The target is the ECF RNA polymerase sigma factor SigE from Planctomycetia.

Target sequence: MSDTEPPDWSAVIHQHAERVFRIAYRILGSVHDAEDVSQEVFTEAMSVHRSGMVRTWTGLMVRLATVRALDRLRRNQGRPGALPNGDFTPSPEPQPDQELIATELATWLRGEIESLPTQQAAIFSLAYFEQLSRNEIATALDVSPEAVSTTLYKARKRLSSRLAVIQGEKS

Starting nanobody, numbered sequentially along the chain: EVQLVESGGGQVETGGSLRLSCQASGSSFSRAMLAWFRQRPGKEREFVATILGSDGPPTYGSSVKGRFTISRDNAKSTVYLQMNSLKPEDTAVYYCYALRSLPQSWGQGTQVTVSS

Predicted structure:
Amino acid sequence: MSDTEPPDWSAVIHQHAERVFRIAYRILGSVHDAEDVSQEVFTEAMSVHRSGMVRTWTGLMVRLATVRALDRLRRNQGRPGALPNGDFTPSPEPQPDQELIATELATWLRGEIESLPTQQAAIFSLAYFEQLSRNEIATALDVSPEAVSTTLYKARKRLSSRLAVIQGEKS
Amino acid sequence: EVQLVESGGGQVETGGSLRLSCQASGSSFSRAMLAWFRQRPGKEREFVATILGSDGPPTYGSSVKGRFTISRDNAKSTVYLQMNSLKPEDTAVYYCYALRSLPQSWGQGTQVTVSS
Repeated sequence: MSDTEPPDWSAVIHQHAERVFRIAYRILGSVHDAEDVSQEVFTEAMSVHRSGMVRTWTGLMVRLATVRALDRLRRNQGRPGALPNGDFTPSPEPQPDQELIATELATWLRGEIESLPTQQAAIFSLAYFEQLSRNEIATALDVSPEAVSTTLYKARKRLSSRLAVIQGEKS
Repeated sequence: EVQLVESGGGQVETGGSLRLSCQASGSSFSRAMLAWFRQRPGKEREFVATILGSDGPPTYGSSVKGRFTISRDNAKSTVYLQMNSLKPEDTAVYYCYALRSLPQSWGQGTQVTVSS
């Protein structure tokens, strides 16, 4: 991608809006926060396209959505009483026992993500929330497959140990 | 469903000013990202200005920064584009745009013609 002509922004937004929202929503769990992040992503993409640094629109959108959602997540958890949770819609999904375990795991996962450097948090989020492969993550984030592998290996070990502790404490 | 209707276009001399309005019908306007795009003769539609649904500063295309100002009035479901120091290259059809999540919405456009 070069800096010759402006892109067709209506097409770029149309092609990527659903994916950008989904990535943000899976990290944040809030419709309003995901909408805010989606708008920030497209506004930032419009600002940076002139740099000539855009390799693909999909990669840029995935990276911006992930990074901006992680930034928002960290702000939300660092601000006591900053956001009421009124925008969440209750979801009638799993059974009560599975819902409690899933809630504890989701809370733990978001806590782990918050404590990681941004690149590692992004790798983690794309693997577990978006279920991207190692190569897809490496391409989207412009990082080495080795960095992805190392990060995911450590995360899987921590998750297995944490799940064993949670289940042991409840049995 | 959101419908967008632009108004305020017309003919103006170089150095003049115009104010475009875009009124939305629908309940989701207040949290939408709102934008203006334009299509100059023989060119693709290009970004002019955007304002977020949340708090935050507006963003402008480099060719209009400092001359154009976007604003919104959520009580009236209206977005505005104040265009000052107009140049002949600002001659275009100007389109209003809204996005909350999906689907995106476009107005039908209003013509702005800047004469020498």

All structures here are computed, and every effect on binding is a prediction rather than a measurement.

Once the binder's CDR3 receives Leu99Phe, the predicted interaction with the target is strengthened. Leucine rests against target Phe42, whereas phenylalanine keeps that contact and also reaches target Ile13 and Ala17. The larger ring probably fills this nonpolar patch more completely. The variant becomes the incumbent, the best design so far and the basis for the next step.

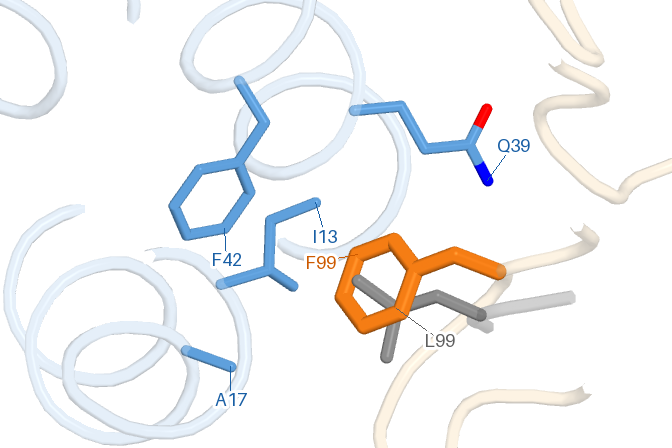
Leu99Phe beside target Ile13, Ala17, Gln39 and Phe42, with the old side chain gray, the new one orange and target residues blue. Each close-up shows one of several predicted models, with close polar atoms joined by dashes; a bond that most other predictions lack is treated as absent in the text.

Relative to the incumbent, Arg100Leu is predicted to bind far worse. This CDR3 arginine only grazes target Glu35 and Gln39, although it forms a salt bridge with Glu35 in the starting design. The leucine variant cannot be placed reliably on the target. Losing a positive charge near an acidic residue may matter, but such light contacts do not explain so large a drop. Arg100 stays.

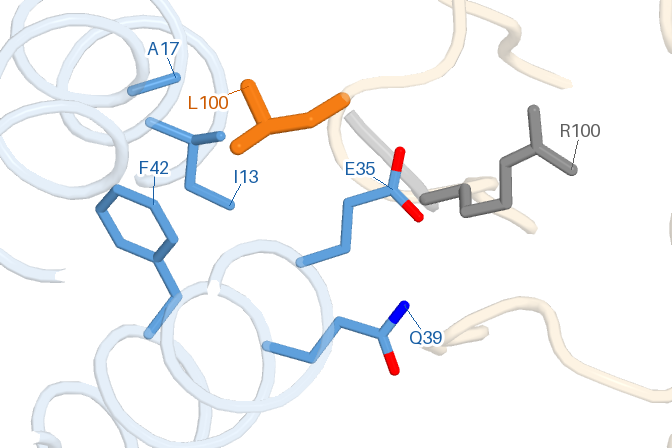
Arg100Leu, overlaid on the earlier design's pose, with target Ile13, Ala17, Glu35, Gln39 and Phe42.

In the presence of Arg31Phe, predicted binding appears greatly diminished. Arg31, in CDR1, lies against target His32, forms salt bridges with Glu35 and Asp36, and hydrogen-bonds through its backbone to Gln39. Phenylalanine cannot pair with either carboxylate, which may be why the variant finds no convincing binding orientation. The edit is dropped.

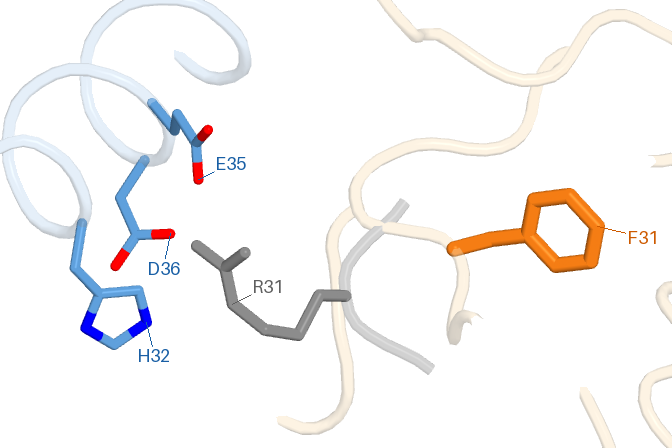
Arg31Phe, overlaid on the earlier design's pose, with target His32, Glu35 and Asp36.

Once Phe99Trp is made, the modeled interaction is preserved at about the incumbent's level. Tryptophan retains target Ile13, Ala17 and Phe42 and adds Ser38 and Gln39. Other contacts shift: binder Phe37, for example, gains target Ser10 but loses Met46. The patch seems to accept a larger ring without rewarding it, and Phe99 remains.

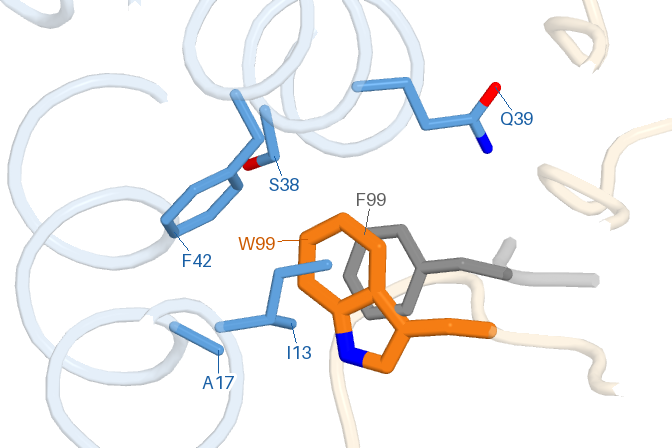
Phe99Trp among target Ile13, Ala17, Ser38, Gln39 and Phe42.

Compared with the incumbent, Ser54Asn/Phe99Tyr/Gln104Phe is expected to bind much worse. Beforehand, CDR2 Ser54 merely brushes target Asp36 and Gln39, binder Phe99 occupies the nonpolar patch, and CDR3 Gln104 touches target Ile13 while hydrogen-bonding to the backbone of target Ser10. The variant yields no dependable complex. Burying a tyrosine hydroxyl or removing the glutamine amide could each be costly, but this step cannot separate the edits, and none is kept.

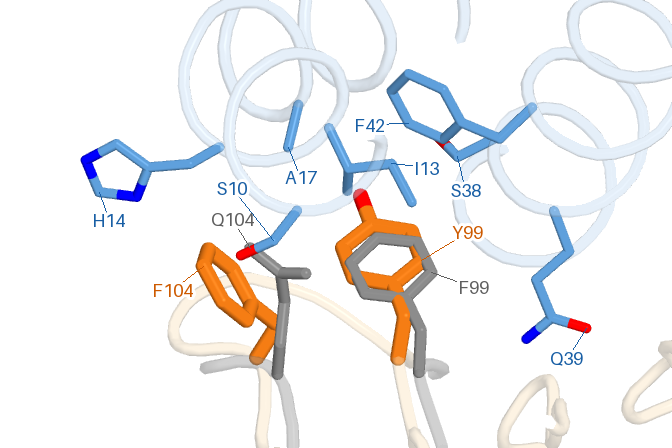
Phe99Tyr and Gln104Phe with target Ser10, Ile13, His14, Ala17, Ser38, Gln39 and Phe42.

With Ala32Thr/Ser54Arg/Ser101Arg present, computed binding appears enhanced. Binder Arg54 replaces a glancing contact with a salt bridge to target Asp36, despite lying near the like charge of target Arg72. In CDR3, where Ser101 has no steady partner, Arg101 leans on target Phe21 and pairs with Glu35. CDR1 residue 32 skims target Gln39 both before and after. Better charge complementarity is a plausible cause, though no single edit can take the credit. All three are carried forward.

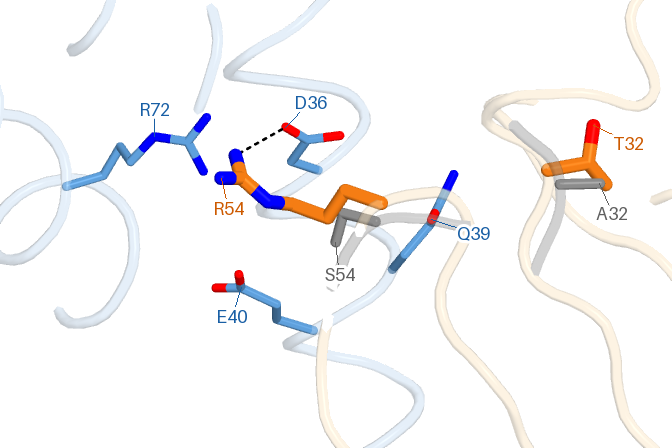
Ser54Arg and Ala32Thr with target Asp36, Gln39, Glu40 and Arg72.

Once Leu52Thr/Arg54Val/Pro103Ala is introduced, the predicted interaction is essentially preserved. In CDR2, Thr52 keeps leucine's contact with target Gln39 but loses Glu40. Binder Val54 still touches target Asp36, giving up both the salt bridge and the like-charge approach to target Arg72, changes that may offset each other. CDR3 residue 103 makes no lasting contact in either form. The incumbent stands.

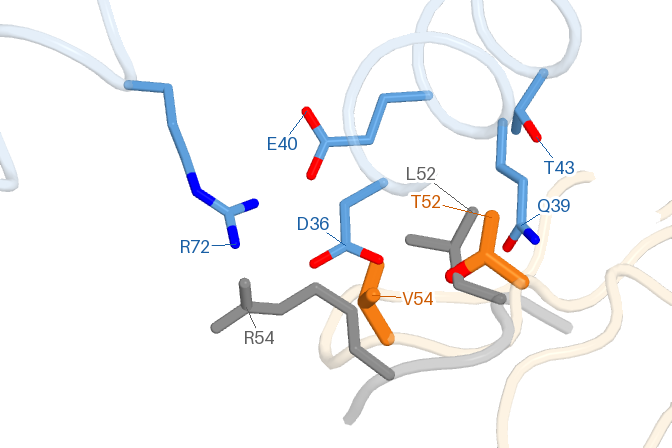
Arg54Val and Leu52Thr with target Asp36, Gln39, Glu40, Thr43 and Arg72.

Relative to the incumbent, Thr32Tyr is predicted to bind better. Both residues only graze target Gln39, so direct contact does not explain the gain. Elsewhere, binder Phe37, Phe47 and Leu102 pick up target Ser10, Trp9 and His14, respectively, while CDR2 loses some packing against target Glu40 and Thr43. Tyrosine may act indirectly by adjusting how the nanobody sits. This variant becomes the incumbent.

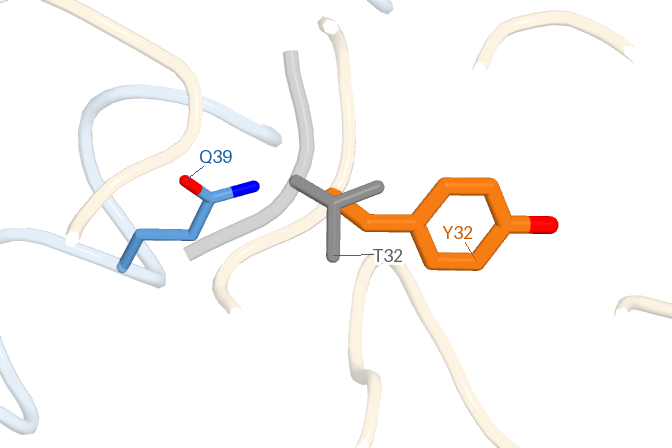
Thr32Tyr beside target Gln39.

In the presence of Arg101Phe, modeled binding appears diminished. Phenylalanine still meets target Phe21, but arginine's packing and salt bridge with target Glu35 disappear. An aromatic neighbor for Phe21 thus seems a poor substitute for a long side chain that can both lie against the ring and reach the carboxylate. Arg101 is retained.

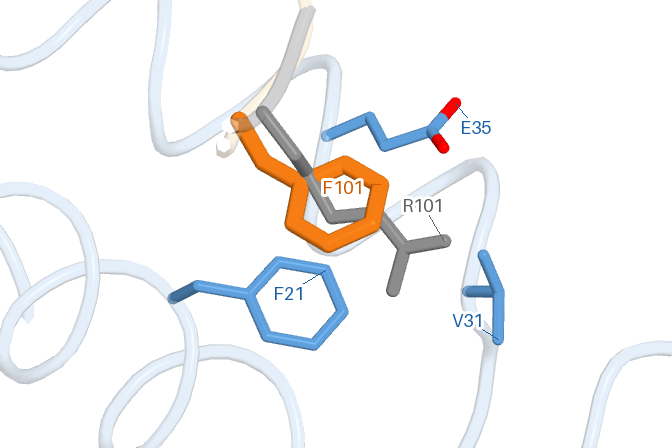
Arg101Phe with target Phe21, Val31 and Glu35.

Once Leu52Arg is made, the interaction is expected to stay much as it is. Leucine now lies against target Gln39 and Thr43, and arginine extends this packing to Glu40. No salt bridge forms, however, which suggests that merely placing a positive charge near an acid is not enough. The binder keeps Leu52.

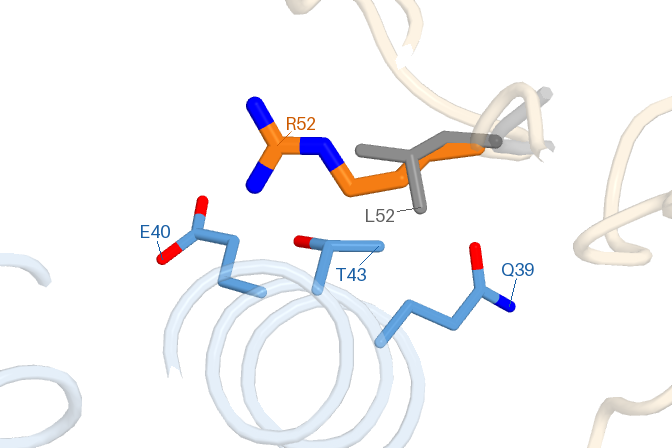
Leu52Arg with target Gln39, Glu40 and Thr43.

Against the incumbent, Arg54His is predicted to bind about the same. Arginine's salt bridge to target Asp36 gives way to hydrogen bonds and packing with both Asp36 and Glu40. One polar arrangement apparently substitutes for the other, and Arg54 stays in place.

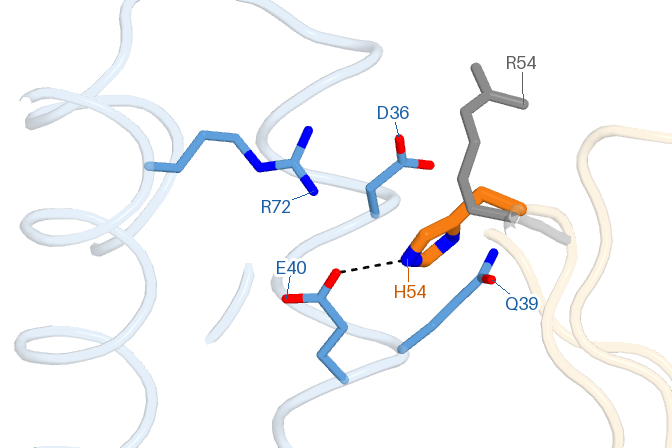
Arg54His with target Asp36, Gln39, Glu40 and Arg72.

In the presence of Tyr97Asp, predicted binding appears sharply diminished. Tyr97, at the base of CDR3, covers target Ile13, while aspartate makes no stable contact. Binder Phe37, Phe47 and Leu102 also lose target Ser10, Trp9 and His14, despite some new packing elsewhere. A short, charged side chain is probably ill suited to this nonpolar surface. The edit is discarded.

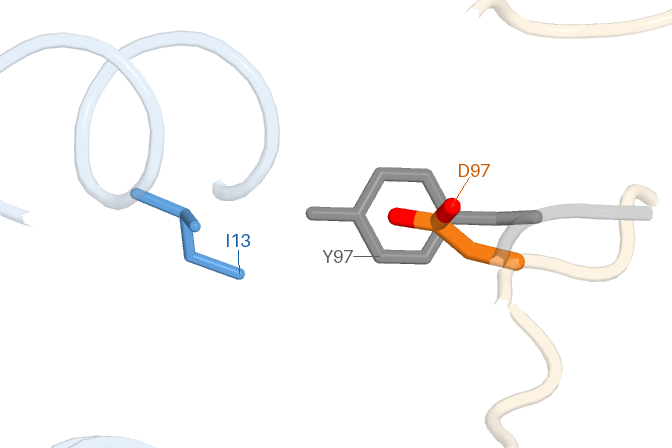
Tyr97Asp beside target Ile13.

Once Arg31Lys/Tyr32Val/Thr59Val is made, the computed interaction is severely undermined. In the incumbent, Arg31 bridges target Glu35 and Asp36 and hydrogen-bonds to the backbone of target His32. Binder Tyr32 skims target Gln39, and CDR2 Thr59 rests on target Met46. The variant has no trustworthy placement. Lysine keeps the charge but lacks arginine's broad, hydrogen-bonding guanidinium group, which may matter, although the other edits could also be responsible. None is adopted.

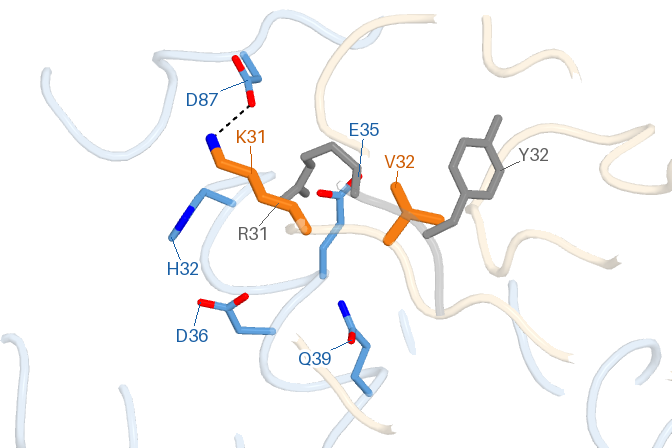
Arg31Lys and Tyr32Val with target His32, Glu35, Asp36, Gln39 and Asp87.

Relative to the incumbent, Tyr32Asp is expected to bind worse. Contact with target Gln39 remains marginal, but among other shifts, binder Arg100 loses the salt bridge it makes to target Glu35 in the incumbent, and binder Phe37 and Leu102 leave target Ser10 and His14. An added negative charge may disturb the basic residues facing the target's acidic patch. Tyr32 is kept.

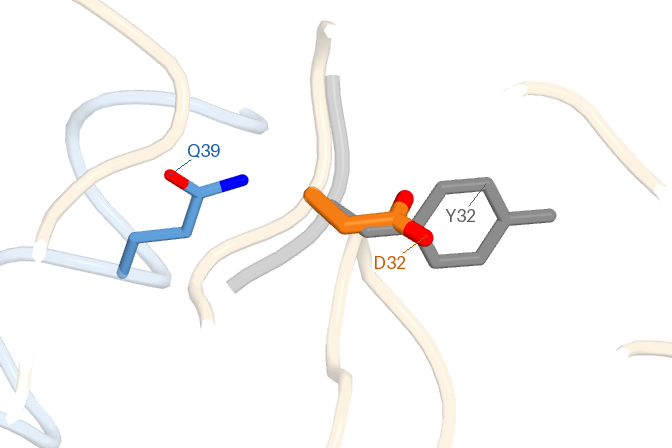
Tyr32Asp beside target Gln39.

With Leu52Ser present, modeled binding appears largely unaffected. Leucine's packing against target Gln39 and Thr43 shrinks to a faint touch on Gln39. Since arginine also makes little difference here, that packing probably contributes little. The incumbent is unchanged.

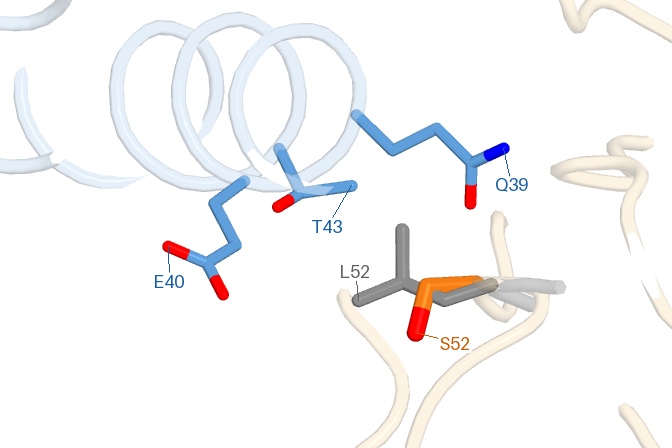
Leu52Ser with target Gln39, Glu40 and Thr43.

Once Gly53Ala is made, the predicted interaction is roughly preserved. This CDR2 residue hydrogen-bonds to target Gln39 through its backbone, and alanine does the same. The added methyl group seems to be tolerated but finds no new partner, so Gly53 remains.

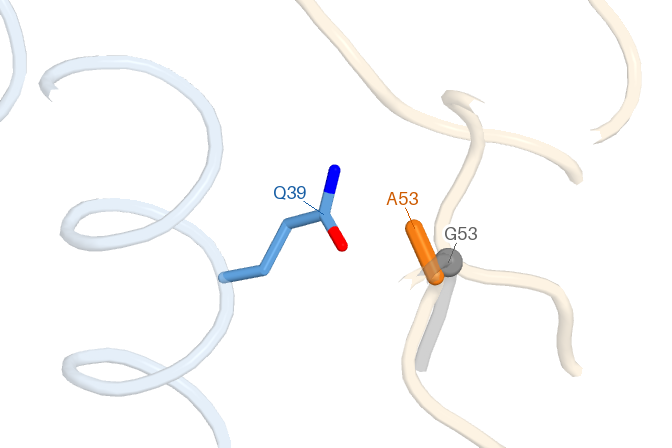
Gly53Ala beside target Gln39.

The best design overall carries Ala32Tyr/Ser54Arg/Leu99Phe/Ser101Arg. It is predicted to bind far better than the starting nanobody, with moderate confidence in the modeled interface.

Final sequence: EVQLVESGGGQVETGGSLRLSCQASGSSFSRYMLAWFRQRPGKEREFVATILGRDGPPTYGSSVKGRFTISRDNAKSTVYLQMNSLKPEDTAVYYCYAFRRLPQSWGQGTQVTVSS

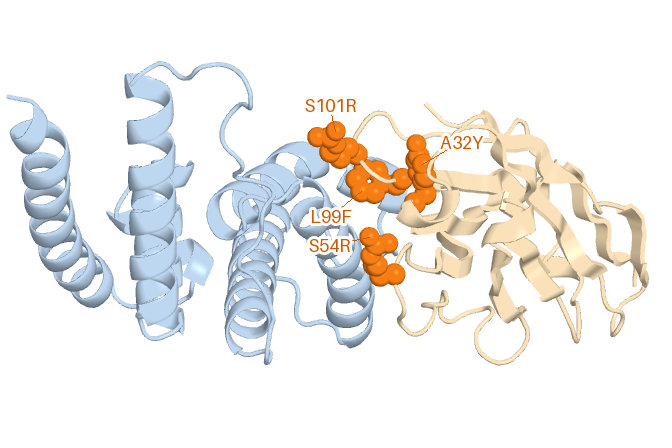
The final complex, with the target pale blue, the binder pale orange and side chains that differ from the start as orange spheres.

The predictions favor a binder that serves two kinds of surface on this target. The acidic patch at target Glu35 and Asp36 calls for arginine at binder positions 31, 100 and 101, where each nonpolar replacement tried weakens predicted binding. The nonpolar patch at target Ile13, Ala17 and Phe42 calls for aromatic rings: tyrosine at binder position 97 and phenylalanine at 99, with tryptophan at 99 doing about as well. Around these, binder Leu102, Gln104 and the framework residues Phe37, Phe47 and Trp106 line the target helix that runs through Trp9 to Glu18, although none is tested alone.

Tyrosine is favored at binder position 32, apparently for indirect reasons. CDR2 is more permissive, accepting arginine or serine at 52, alanine at 53 and histidine at 54 with little predicted change. The models advise against aspartate at binder positions 32 and 97, and against trading the arginines that face target Glu35 for hydrophobic bulk.